# Tuning a nanobody against a Paracoccus NUDIX domain-containing protein

Target sequence: MQPSNGECRGRGRQPSQLTSRSSGLTCLRDDYDSIPFPAHWDLPGGGAEPDENPVECALRELHEEFGLRLTTDRLSGRVYPSVTPPGFDSWLFSGRITEAEIAAIRFGDEGQEWQMMPIALFVAHPRAVPHFRSRVAQVLGL

Starting nanobody, numbered sequentially: QVQLVESGGGLVQAGGSLRLSCAASGSLANYTVLGWYRQAPGKQRELVAAILNRRLTIYADSVKGRFTLSRDNAKNTVYLQMNSLKPEDTAVYYCNVLIDDDYWGQGTQVTVSS

All structures and binding effects here are computed predictions, not experimental measurements.

## Trial 1: V33I, R55L, L98V

In the starting nanobody, our first template, Val33 touches target Val123, Arg55 hydrogen-bonds to the target's Gly141 and Leu142 backbone, and Leu98 rests on target Pro130, Arg133 and Ser134. With these substitutions, predicted binding is weaker.

Ile33 adds contact with target Arg133, but Leu55 and Val98 only graze their partners. Lost hydrogen bonds and shorter reach probably outweigh the gain.

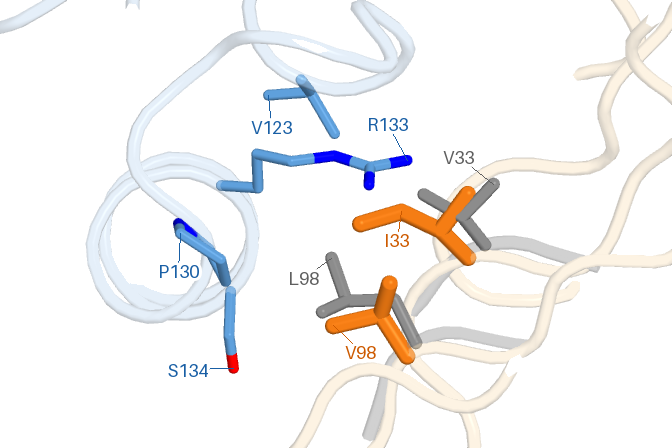
L98V and V33I beside target Val123, Pro130 and Arg133, with old side chains gray, new ones orange and target residues blue. In every panel, a dashed line is a polar contact in that particular model; the text counts only contacts that most of the models share.

## Trial 2: L52Y, R55K, N96K

The template's Leu52 lies against target Ala120 and Val123, Arg55 holds the target's C-terminal backbone, and Asn96 brushes target Arg133. This combination is expected to reduce affinity sharply.

No reliable binding pose emerges, so contacts cannot explain the loss.

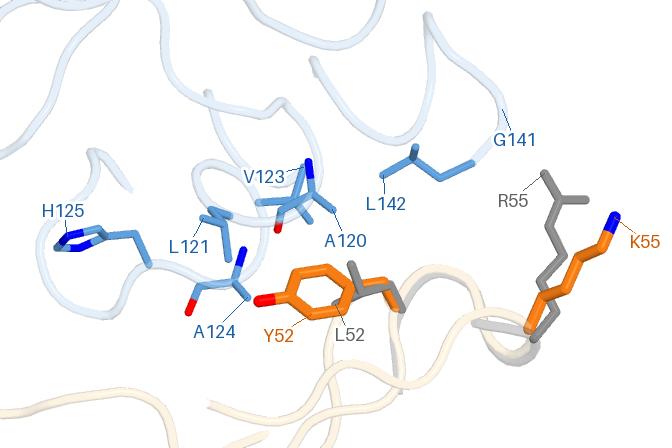
L52Y and R55K, overlaid on the template's pose, near target Ala120 and Leu142.

## Trial 3: T57I, L98F, I99K

Binder Thr57 has no stable contact, Leu98 meets the target's Pro130–Ser134 stretch, and Ile99's backbone hydrogen-bonds to target Ser134. Predicted binding is stronger, and this becomes the template.

Phe98 sits against target Pro130 and Arg133, whose ring and long side chain plausibly suit an aromatic face. Ile57 and Lys99 make no lasting contact, while binder Asp100 now bonds to Ser134. No single substitution can be credited.

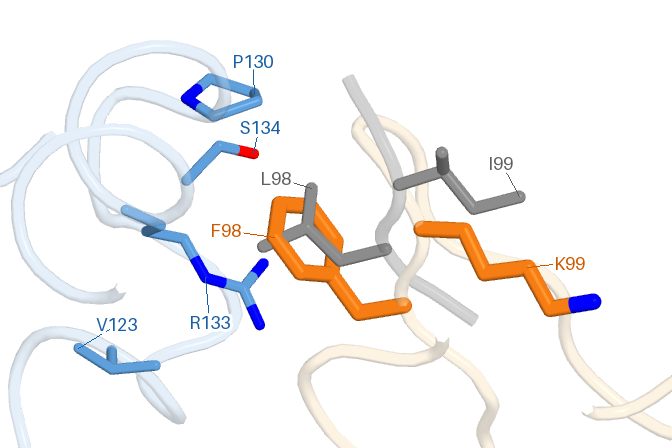
L98F and I99K beside target Pro130, Arg133 and Ser134.

## Trial 4: L52F, F98L, D102V

Binder Leu52 touches target Ala120, Phe98 covers target Pro130 and Arg133, and Asp102 forms a salt bridge with that arginine. The variant is expected to be a much weaker binder.

Phe52 gains contacts, but Leu98 leaves Pro130, and framework hydrogen bonds to target Arg127 disappear. Uncharged Val102 cannot keep the salt bridge, which probably adds to the cost.

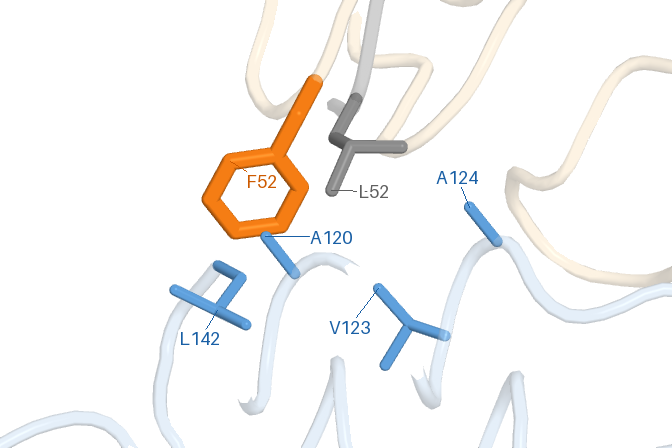
L52F beside target Ala120, Val123 and Leu142.

## Trial 5: V33G, N53F, D100L

The template's Val33 contacts target Val123 and Ala124, while Asn53 and Asp100 hydrogen-bond to the target's Leu142 backbone and Ser134, respectively. Predicted binding is far weaker.

Phe53 reaches target Val123 and Leu142, but both hydrogen bonds vanish and Gly33 loses contact. Extra hydrophobic surface apparently fails to compensate.

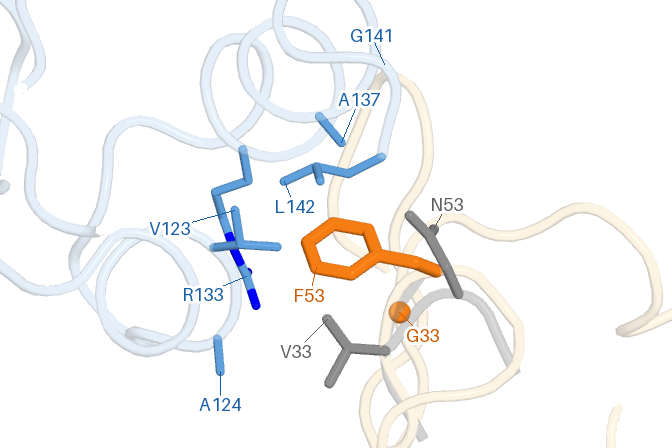
N53F and V33G near target Val123, Ala124 and Leu142.

## Trial 6: N53L, F98L, D100E

Binder Asn53 and Asp100 start with those same hydrogen bonds, and Phe98 lies on target Pro130 and Arg133. Replacing them is expected to reduce affinity.

Leu53 touches target Ala137 and Leu142, Leu98 keeps the ring's partners, and Glu100 forms a salt bridge with target Arg135. The lost bond to Leu142 and a smaller side chain at 98 may outweigh these gains.

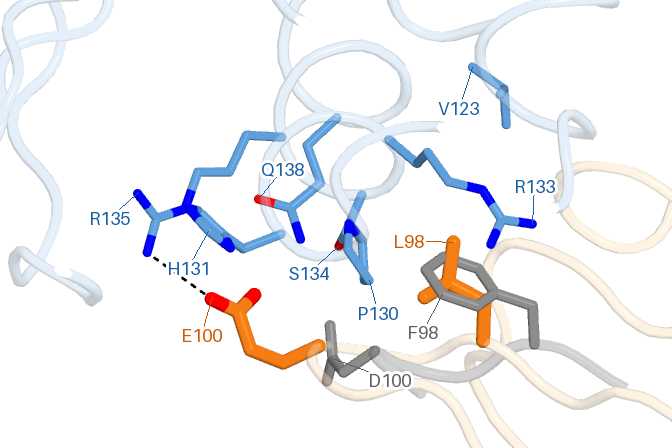
F98L and D100E near target Pro130, Arg133 and Arg135.

## Trial 7: A29S, T32L, L34V

In the binder's CDR1 loop, Thr32 skims target Val123 and Ala137, while Ala29 and Leu34 have no consistent partners. The set is expected to enhance affinity and joins the template.

Leu32 settles against both target residues, and binder Ile58 gains target Leu121, although Asp100 loses its hydrogen bond. Leucine likely fits this nonpolar patch better than short, polar threonine, but Ser29 and Val34 could contribute indirectly.

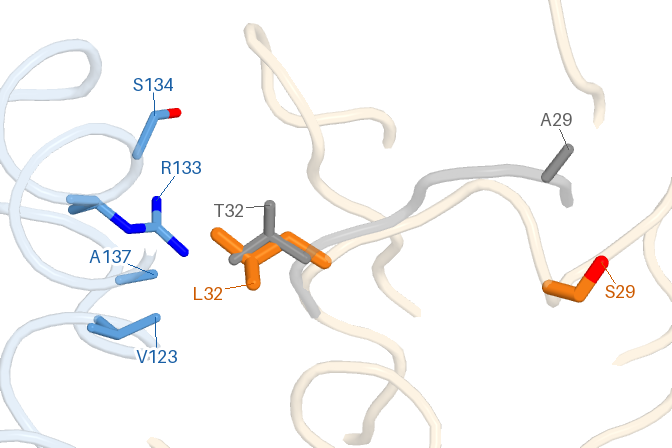
T32L and A29S, shown with target Val123 and Ala137.

## Trial 8: L32A, A50P, I58F

Binder Leu32 spans target Val123 and Ala137, Ala50 grazes target Ala124, and Ile58 meets target Ala120 and Leu121. Predicted binding becomes much weaker.

Pro50 presses against Ala124, but Ala32 hardly reaches Ala137 and Phe58 retains only Leu121. Binder Asn53 also loses its hydrogen bond. Thinner packing is a likely cause, and proline may strain the backbone.

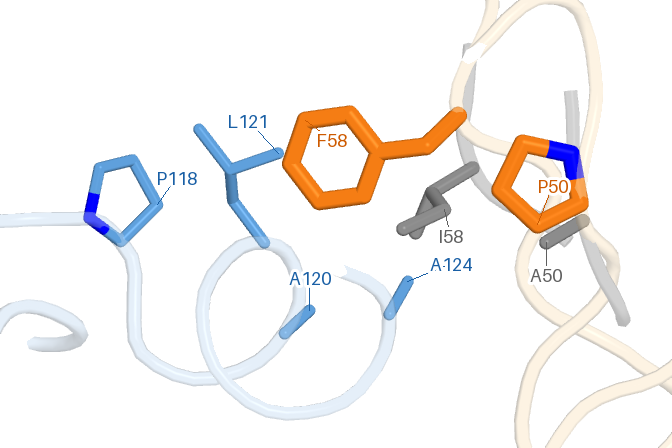
I58F and A50P beside target Ala120, Leu121 and Ala124.

## Trial 9: L32M, I58F, F98G

All three template residues lie against target helices: Leu32 at Val123 and Ala137, Ile58 at Ala120 and Leu121, and Phe98 at Pro130 and Arg133. A far weaker binder is expected.

The variant cannot be placed with confidence. Removing the ring at 98 could matter, but no contacts confirm it.

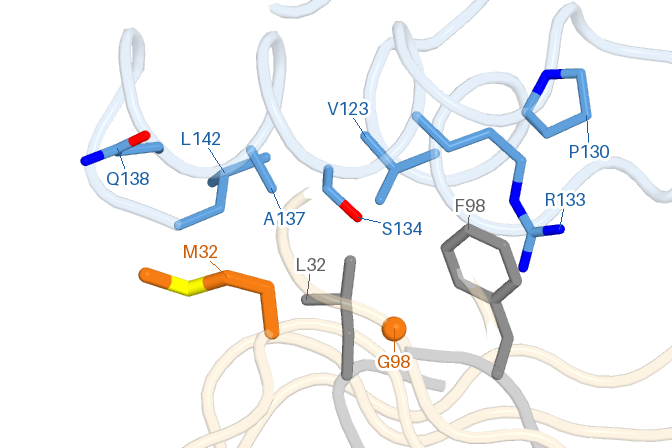
L32M and F98G, shown with target Val123, Pro130 and Ala137.

## Trial 10: L52K, N53R, R55V

In the binder's CDR2, Leu52 covers target Ala120 and Val123, while Asn53 and Arg55 bond to the target backbone at Leu142 and Gly141. These substitutions are expected to reduce affinity greatly.

The resulting pose is uncertain, so a penalty for putting charge on a nonpolar patch is only a guess.

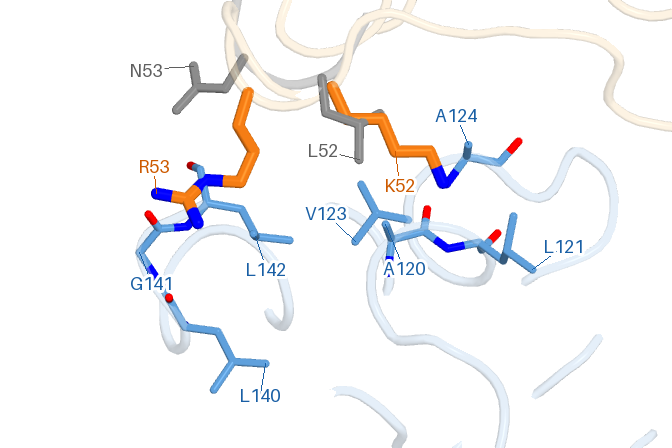
L52K and N53R, overlaid on the template's pose, near target Val123 and Leu142.

## Trial 11: L52F, I58F, F98L

Binder Leu52 and Ile58 share the target helix around Ala120, and Phe98 contacts target Pro130 and Arg133. Predicted binding is much weaker.

Phe52 finds no new partners, Phe58 disengages, and Leu98 trades Pro130 for target Ser134. Binder Leu32 and Val33 both lose target Val123, suggesting that bulkier CDR2 side chains may shift the fit.

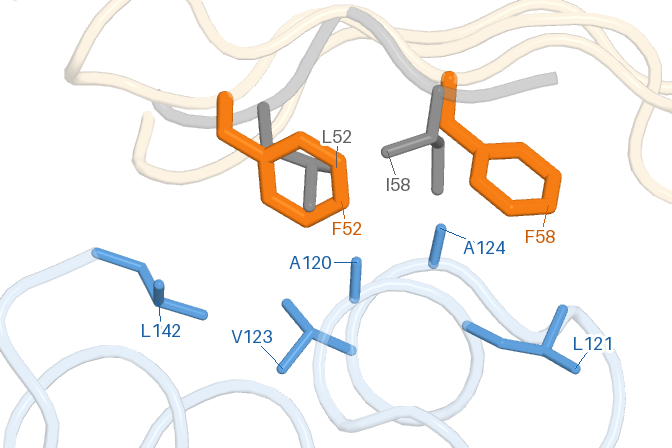
L52F and I58F near target Ala120, Leu121 and Val123.

## Trial 12: L52Y, N53G, D102E

The template's Leu52 touches target Ala120 and Val123, Asn53 bonds to target Leu142, and Asp102 pairs with target Arg133. The result is expected to be a substantially weaker binder.

Glu102 preserves the salt bridge and Tyr52 reaches Leu142, but Gly53 loses contact. That missing anchor, with reduced packing at binder Leu47, Ile58 and Phe98, may explain the drop.

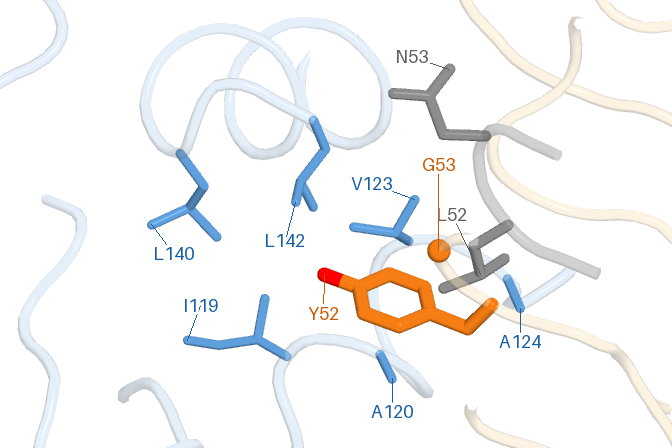
L52Y and N53G beside target Ala120, Val123 and Leu142.

## Trial 13: V33M, L52V, D102Q

Binder Val33 and Leu52 both touch target Val123, and Asp102 pairs with target Arg133. After substitution, predicted binding is far weaker.

There is no dependable pose to interpret, though neutral glutamine cannot form the salt bridge.

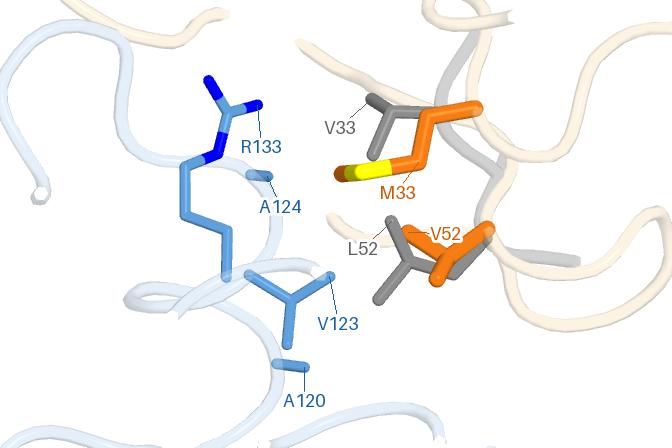
V33M and L52V, overlaid on the template's pose, near target Val123 and Ala124.

## Trial 14: F98Q, K99E, D100S

In the binder's CDR3, Phe98 rests on target Pro130 and Arg133, Lys99's backbone bonds to target Ser134, and Asp100 makes only glancing contact. The changes are expected to reduce affinity markedly.

Gln98 hydrogen-bonds to both of the ring's former partners, Glu99 keeps the backbone bond, and Ser100 stays peripheral. However, binder Leu32 and Val33 lose packing, which the new polar contacts seemingly cannot replace.

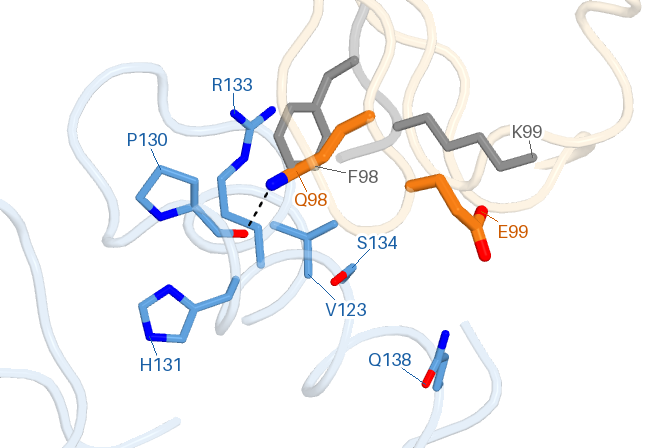
F98Q and K99E beside target Pro130, Arg133 and Ser134.

## Trial 15: L32F, F98Y, D102S

Binder Leu32 bridges target Val123 and Ala137, while Phe98 and Asp102 share target Arg133. This variant is expected to bind much more weakly.

Phe32 shifts to target Ser134, Tyr98 bonds to the target backbone at Pro130 and Ser134, and Ser102 scarcely reaches Arg133. Losing the salt bridge and leucine's fit probably costs more than those bonds return.

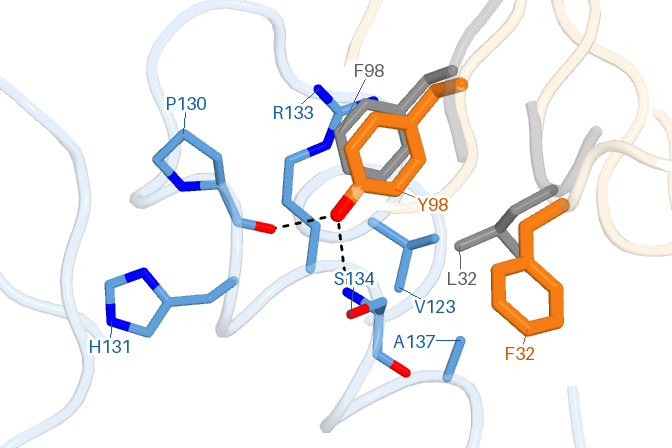
F98Y and L32F near target Pro130, Arg133 and Ser134.

## What this target wants

The best design comes from trial 7, carries A29S, T32L, L34V, T57I, L98F and I99K, and is predicted to bind more strongly than the start.

Final sequence: QVQLVESGGGLVQAGGSLRLSCAASGSLSNYLVVGWYRQAPGKQRELVAAILNRRLIIYADSVKGRFTLSRDNAKNTVYLQMNSLKPEDTAVYYCNVFKDDDYWGQGTQVTVSS

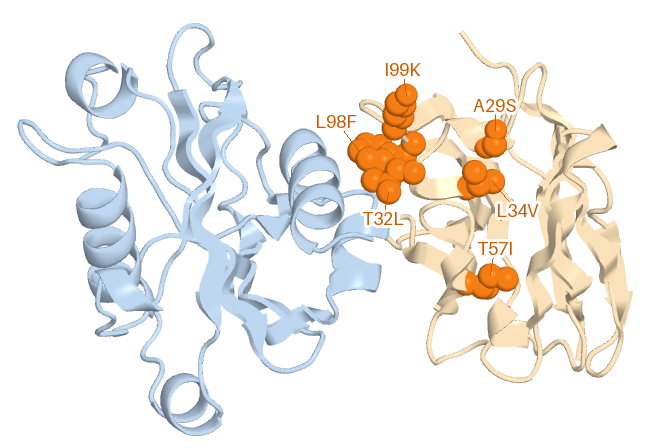
The final complex, with the target pale blue, the binder pale orange and substituted side chains as orange spheres.

The predictions favor medium-sized aliphatic side chains, binder Leu32, Val33, Leu52 and Ile58, over the target's nonpolar Ala120, Leu121, Val123, Ala124 and Ala137. They also favor Phe98 against target Pro130 and Arg133.

Polar anchors surround this core. Binder Asn53 and Arg55 hydrogen-bond to the target's C-terminal backbone, Asp102 pairs with target Arg133, and Lys99's backbone meets target Ser134. Framework Tyr37, Gln44, Arg45, Leu47 and Trp104, never varied, engage target Ala124, Pro126 and Arg127.

The predictions discourage aromatics at binder positions 32, 52 and 58, replacing Asn53, Arg55 or Phe98, and neutralizing Asp102. Because substitutions always come in groups, each preference remains an inference.